Scientist: The target is glutathione S-transferase from Oomycota, with this sequence: MAHLPFSSLLAMPQLKLTYFTHPGRAEITRLAFTAAGISFEDERVTNFPALKPTLPLGQLPVLTVDGAEYPQSMAIARYAARVGGFYPSDPLQALKVDMVVDTLQDLAGPIMEIMMRTPDEKEKAEKTKVVEETTLPRVFGFIESRIEGKFLLGEELSLADLYVFNIHSYVVLRLFPTYDFSAYPKIAAIVGHVKLLPRIAAYIAKKP

The starting minibinder is: SGEEEFFIDPDMLHRYIEAVKDAGEDPDFVVTVAPEDDLDNGVTLTLSLKELEDLVIFLFNFPGNNYVFRIRRIEK

Predicted structure:
């Protein structure tokens, strides 16, 4: 029943995504809704301390679906991908999508160590070198080896491709601006293909 | 400069960083960052404006606890 979206018994829900003014953890959900052409209210919070006590876990993002609030950024992203047709119903294909998403999220630990737990500049430089020479190649090399075609799963766009674009362009190149993706031509192609999706291109162009 | 400012979340800190950039300034900062539920185990760092902005980018993009910040700008 979850895969019968055209049915007249399924009215389109009223969708509101609540997050900070930044792209951040909400951006993957924005990209998924946008790529699908799904309308949502994009609520940008400017007074988080006032809002925090009303939130289910005291955290953002939150997706409101017909008035009910749902936290957890990647759960929300998977919902948006399912509604948008970018998350497979087949268990093995879903495993492949989730494998890539989770592998990208594993970047958080080493980066956190550098940014928040390494005050000594020499040690920070050493850990940064390890991330650039070992961690990033391991993560992106693995993902590169698993891309089946134009996109991760072949010819069809998935949540994983949107997240590859998001992490590549908004995180890795921001934090490691000279990192060379020439070793990962399939990842580079995915990033290019996502940028050229008509609704994504329009979304990116709206930035002043 | 040298005045301490407390921020509860990365968005307030981001807006502060944007205001500093809009003023054409490029100070360094002494930053203490801690999980909101474990204030006694904060880490104190000396960060450039760019490094502080990168920290905020990181905290926006990965799942994690809410963090609180205490910052003091210092002149180069």
């Amino acid at each position: 029943m979850a895969h019968l979206p055209f049915s007249s018994l399924l009215a389109m829900p009223q969708l509101k995504l609540t997050y900070f003014t930044h792209p951040g953890r909400a951006e993957i959900t924005r990209l998924a809704f946008t790529a699908a052409g799904i309308s949502f209210e994009d609520e940008r919070v400017t007074n988080f301390p006032a809002l925090k006590p009303t939130l289910p876990l005291g955290q953002l993002p939150v997706l409101t679906v017909d008035g009910a609030e749902y936290p957890q950024s990647m759960a929300i992203a998977r919902y948006a991908a399912r509604v948008g047709g970018f998350y497979p119903s087949d268990p093995l294909q879903a495993l492949k999508v989730d494998m890539v998403v989770d592998t990208l999220q594993d970047l958080a630990g080493p980066i956190m160590e550098i940014m928040m737990r390494t005050p000594d500049e020499k040690e920070k430089a050493e850990k940064t070198k390890v991330v650039e020479e070992t961690t990033l190649p391991r993560v992106f090399g693995f993902i590169e080896s698993r891309i089946e075609g134009k996109f991760l799963l072949g010819e069809e766009l998935s949540l994983a491709d949107l997240y590859v674009f998001n992490i590549h362009s908004y995180v890795v190149l921001r934090l490691f601006p000279t990192y060379d993706f020439s070793a990962y031509p399939k990842i580079a192609a995915i990033v290019g293909h996502v940028k050229l999706l008509p609704r994504i291109a329009a979304y990116i162009a709206k930035k002043p | 400069s040298g005045e301490e400012e407390f921020f509860i979340d990365p968005d307030m800190l981001h807006r502060y960083i944007e205001a500093v950039k809009d003023a054409g300034e490029d100070p360094d900062f002494v930053v203490t960052v801690a999980p909101e539920d474990d204030l006694d185990n904060g880490v104190t760092l000396t960060l450039s404006l760019k490094e502080l902005e990168d920290l905020v980018i990181f905290l926006f993009n990965f799942p994690g606890n809410n963090y609180v910040f205490r910052i003091r700008r210092i002149e180069k």

Nothing here is measured at the bench; the structures and all effects on binding are computed predictions.

The first swap is F62H. In a binder loop, Phe62 lies against the target's Leu107, Ala108, Ile167 and Val171, and its backbone hydrogen-bonds to target Arg25. Is the mutant predicted to outperform the starting design at binding?

Colleague: No, it is predicted to underperform. Of those partners, His62 keeps only Ala108. A smaller, more polar ring probably suits this hydrophobic pocket poorly. The starting design stays the baseline.

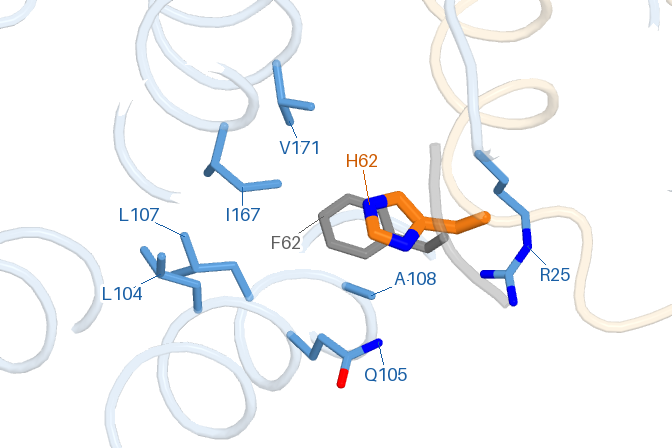
F62H near target Arg25, Leu107, Ala108, Ile167 and Val171, with the old side chain gray, the new one orange and target residues blue. Only one of the repeated predictions is pictured each time, with dashes for its possible hydrogen bonds; the description keeps to bonds found in a majority of the models.

Scientist: With F62L in that same pocket, does the binder still hold on as well?

Colleague: No, its predicted hold is far weaker. Leu62 also touches only target Ala108, so being hydrophobic is apparently not enough.

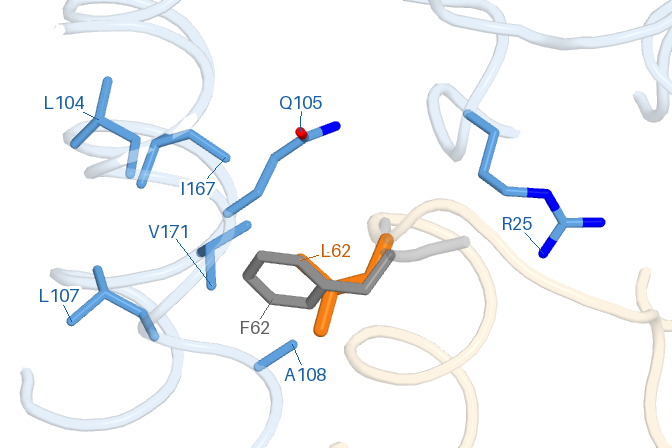
F62L among target Leu107, Ala108, Ile167 and Val171.

Scientist: Phe60, in the binder's second helix, touches target Phe20 and His22, with hydrogen bonds from its backbone to target Tyr19 and Arg25. Would you estimate that F60Y strengthens, weakens or preserves binding?

Colleague: Strengthens, by this estimate, so F60Y enters the baseline. Tyr60 keeps the backbone bond with Arg25 and now rests against that residue, leaving its other partners. Binder Pro10 and Asp11 gain contacts with target His22. The hydroxyl may favor a ring position that lets the first helix settle in.

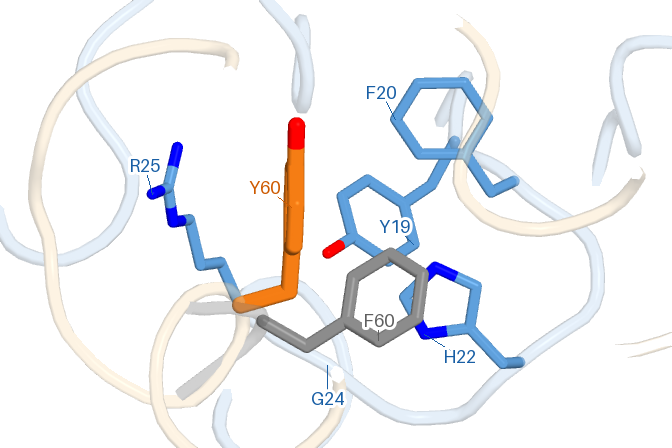
F60Y beside target Tyr19, Phe20, His22 and Arg25.

Scientist: With Tyr60 now against target Arg25, would Y60I hypothetically make binding worse or better?

Colleague: Worse, the prediction says. Ile60 retains the backbone bond, but its side chain meets target His22 and Gly24 instead, and binder Asp9 and Pro10 lose touch with target Phe20. A short, branched side chain probably cannot replace the ring lying along Arg25.

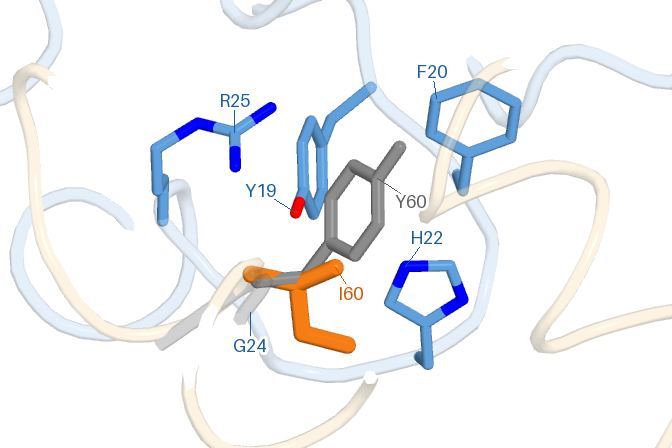
Y60I beside target His22, Gly24 and Arg25.

Scientist: In this baseline, binder Phe62 contacts target Gln105, Ala108, Ile167 and Val171. Does an F62L mutant outperform it?

Colleague: No, it is predicted to underperform by a wide margin. The backbone bond to target Arg25 survives this time, yet the side chain touches only Ala108. That points to lost pocket packing as the main cost.

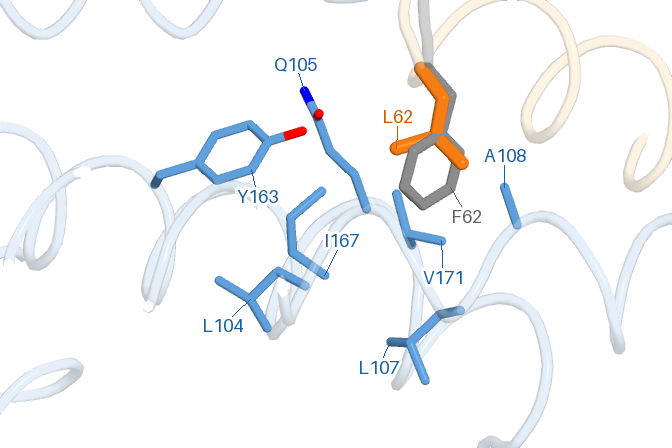
F62L among target Gln105, Ala108, Ile167 and Val171.

Scientist: Asp54, on the binder's second helix, leans on target Leu175. Does D54L hold onto the target as well as before?

Colleague: No, it is expected to hold less well. Leu54 still meets Leu175, and some hydrophobic contacts appear elsewhere, but binder Asp11 loses contacts with target Thr21. With target Arg174 nearby, this spot may prefer a negative charge.

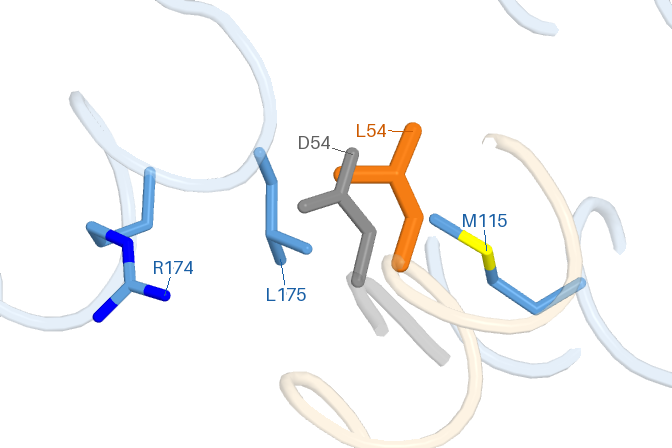
D54L near target Met115, Arg174 and Leu175.

Scientist: His14, in the binder's first helix, has no consistent partner in this baseline. What is your best estimate for H14Y: stronger, weaker or unchanged binding?

Colleague: Weaker, by this estimate. Tyr14 reaches target His22, while binder Pro10 loses its contact there. The larger ring may simply displace a useful neighbor.

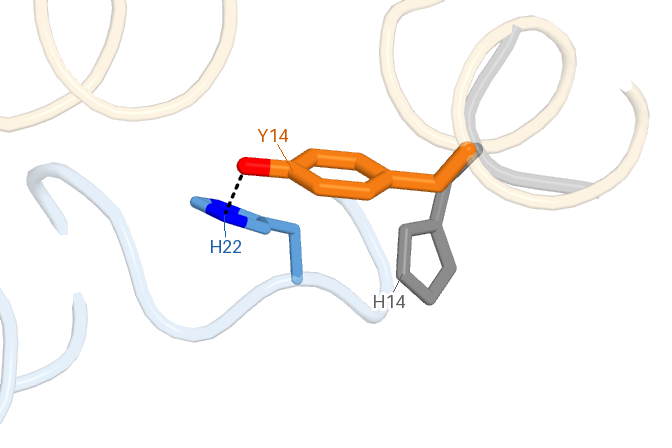
H14Y next to target His22.

Scientist: Phe58, on the binder's second helix, nestles among target Ala108, Ile111, Met112, Met115 and Leu175. Would F58D make binding worse or better?

Colleague: Far worse, as predicted binding goes. The mutant cannot be placed reliably on the target, so there are no new contacts to describe. Burying a small, charged group in that oily patch is probably very costly.

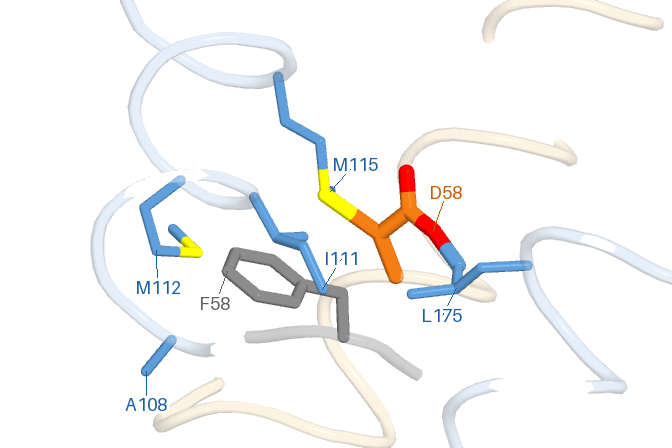
F58D with target Ala108, Ile111, Met112, Met115 and Leu175.

Scientist: Ile8, in a binder loop, touches target Pro49. Does the I8W mutant outperform the baseline?

Colleague: No, its computed binding falls far short. Trp8 still touches Pro49, but binder Pro10 and Asp11 lose contacts with target His22, and binder Tyr60 no longer rests on target Arg25. The added bulk may nudge this side of the binder out of position.

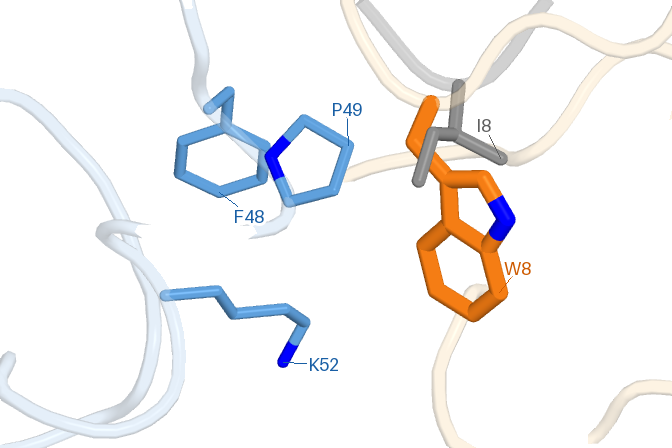
I8W near target Phe48, Pro49 and Lys52.

Scientist: Ile57, in the binder's second helix, sits against target Arg174. Does I57T still hold on as well?

Colleague: Yes, and even better in the prediction, so I57T joins F60Y in the baseline. Thr57 keeps the Arg174 contact. Binder His14 now touches target His22 in place of binder Pro10, and binder Asn65 hydrogen-bonds to target Gln59. A smaller, polar side chain may be more comfortable beside arginine, though the local contacts don't establish why.

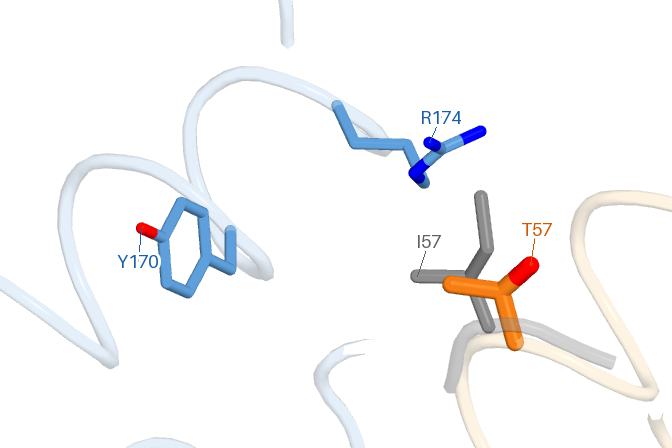
I57T beside target Tyr170 and Arg174.

Scientist: Binder Phe62 still contacts target Gln105, Ala108, Ile167 and Val171. Could you estimate whether F62M strengthens, weakens or preserves binding?

Colleague: Weakens it greatly, by this estimate. Met62 keeps Gln105 and Ala108 but loses Ile167, Val171 and the backbone bond to target Arg25. Like histidine and leucine, it seems unable to span the pocket as the broad phenyl ring does.

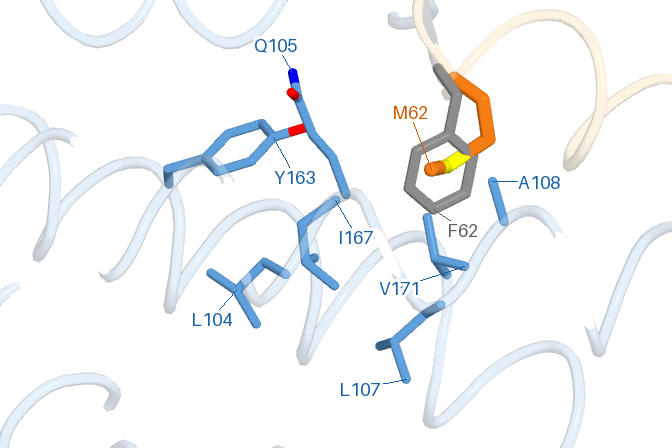
F62M among target Gln105, Ala108, Ile167 and Val171.

Scientist: Glu51, on the binder's second helix, forms a salt bridge with target Lys124 but lies near the similarly charged target Glu121. Hypothetically, is binding worse or better with E51Q?

Colleague: Far worse, as modelled. Gln51 hydrogen-bonds to Glu121, but the salt bridge is gone. The attraction to Lys124 apparently matters more than relieving the repulsion.

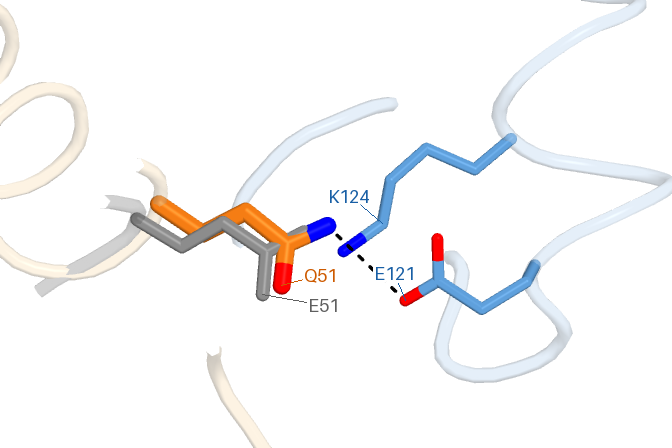
E51Q near target Glu121 and Lys124.

Scientist: Tyr67, on the binder's fourth strand, only grazes target Arg25 and Met112. Does Y67N outperform the baseline?

Colleague: No, it is predicted to underperform badly. Asn67 contacts target Met116, while binder Asp9 and Pro10 come away from target Phe20. The tyrosine may support the binder's shape or docking angle, which its light contacts would not reveal.

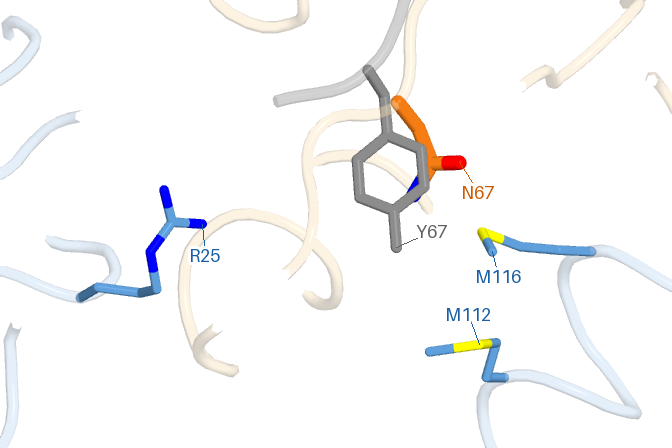
Y67N with target Arg25, Met112 and Met116.

Scientist: Binder Tyr60 still lies along target Arg25. With I57T in place, does Y60I hold on as well as the baseline?

Colleague: No, it is expected to hold much less well. Ile60 again shifts to target His22 and Gly24. Binder Phe62 and Gly64 lose their backbone bonds to Arg25, and binder Asp54 loses a salt bridge to target Arg174. Tyrosine may help position Arg25 for the binder's adjoining loop.

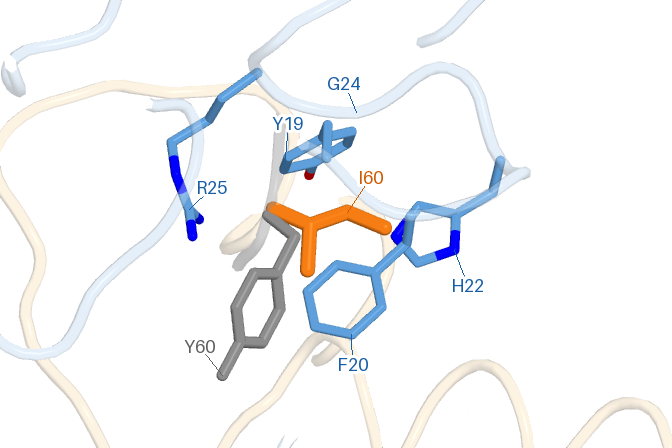
Y60I near target Phe20, His22, Gly24 and Arg25.

Scientist: So in this baseline, binder Asp54 pairs with target Arg174 as well as touching Leu175. Do you estimate that D54F strengthens, weakens or preserves binding?

Colleague: Weakens it sharply, by this estimate, and no dependable bound arrangement emerges. Like leucine, phenylalanine removes the charge, and its bulk may add crowding.

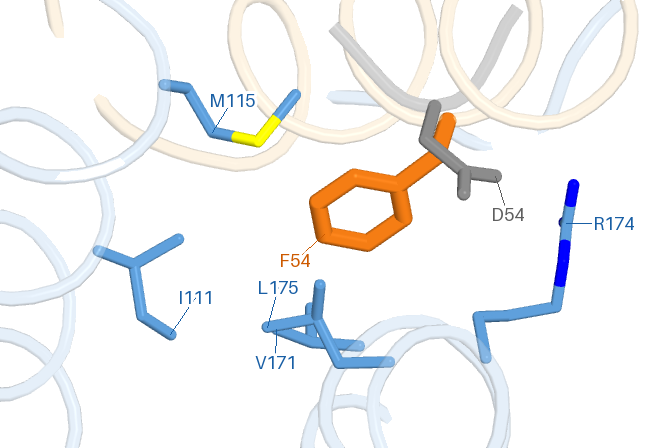
D54F with target Met115, Val171, Arg174 and Leu175.

Scientist: Binder His14 now rests on target His22. Would H14Q make for worse or better binding?

Colleague: Much worse, according to the prediction. Gln14 finds no lasting partner, and the bond from binder Asn65 to target Gln59 disappears. Since tyrosine also falls short, histidine's compact ring may be what fits here.

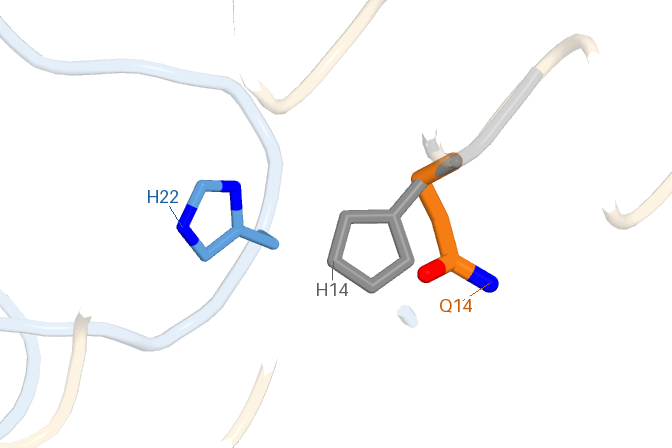
H14Q next to target His22.

Scientist: Glu36, in a binder loop, makes a salt bridge with target Lys52. Does the E36D mutant outperform the baseline?

Colleague: No, they are predicted to perform alike, so Glu36 stays. Asp36 keeps the salt bridge and also presses against Lys52. With the charge retained, side-chain length seems to matter little.

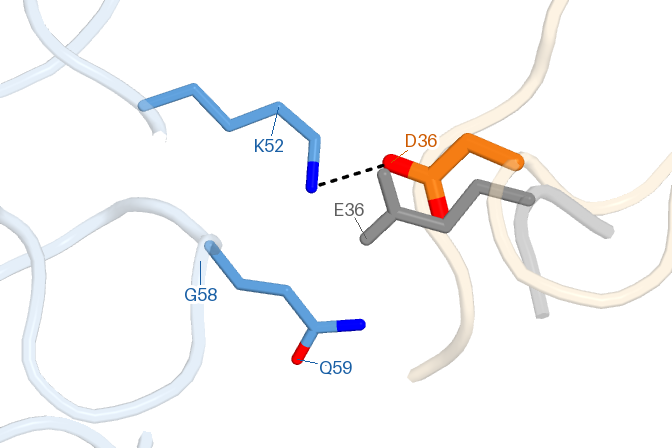
E36D near target Lys52, Gly58 and Gln59.

Scientist: Binder Phe58 remains among target Ala108, Ile111, Met112, Met115 and Leu175. Does F58Y hold onto the target as well as before?

Colleague: No, its modelled hold is far weaker. Tyr58 gains a hydrogen bond to the backbone of Ala108 and keeps most of the packing, but loses Leu175. That bond probably doesn't repay the cost of fitting a hydroxyl into a hydrophobic patch.

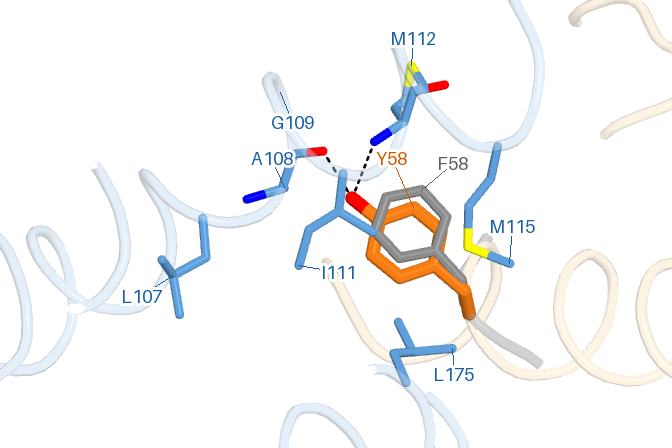
F58Y among target Ala108, Ile111, Met112, Met115 and Leu175.

Scientist: Which design comes out best overall?

Colleague: The I57T/F60Y mutant, which is predicted to bind far better than the starting design and has a confidently modelled interface. Its sequence is: SGEEEFFIDPDMLHRYIEAVKDAGEDPDFVVTVAPEDDLDNGVTLTLSLKELEDLVTFLYNFPGNNYVFRIRRIEK

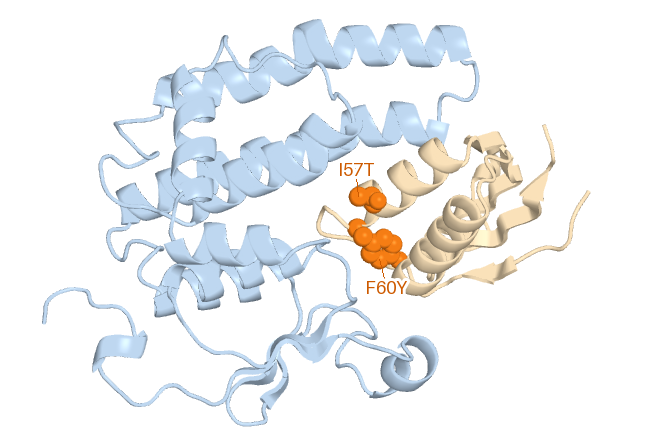
The whole complex, with the target pale blue, the binder pale orange and the I57T/F60Y side chains as orange spheres.

Scientist: What does this target want from a binder?

Colleague: The predictions favor phenylalanines at binder positions 58 and 62, the first against target Ile111, Met112 and Met115, the second reaching target Ile167 and Val171. They favor tyrosine at 60, lying along target Arg25 while the nearby binder backbone hydrogen-bonds to it.

Around that core, they prefer a small, polar threonine at binder position 57, histidine at 14 beside target His22, and acidic side chains at 51 and 54, facing target Lys124 and Arg174. Either acid serves at binder position 36, opposite target Lys52.

They argue against polar groups at binder position 58, smaller or more flexible replacements at 62, isoleucine at 60, neutralizing 51 or 54, and larger rings at 8 or 14. They also favor keeping binder Tyr67, although its direct contact with the target is slight.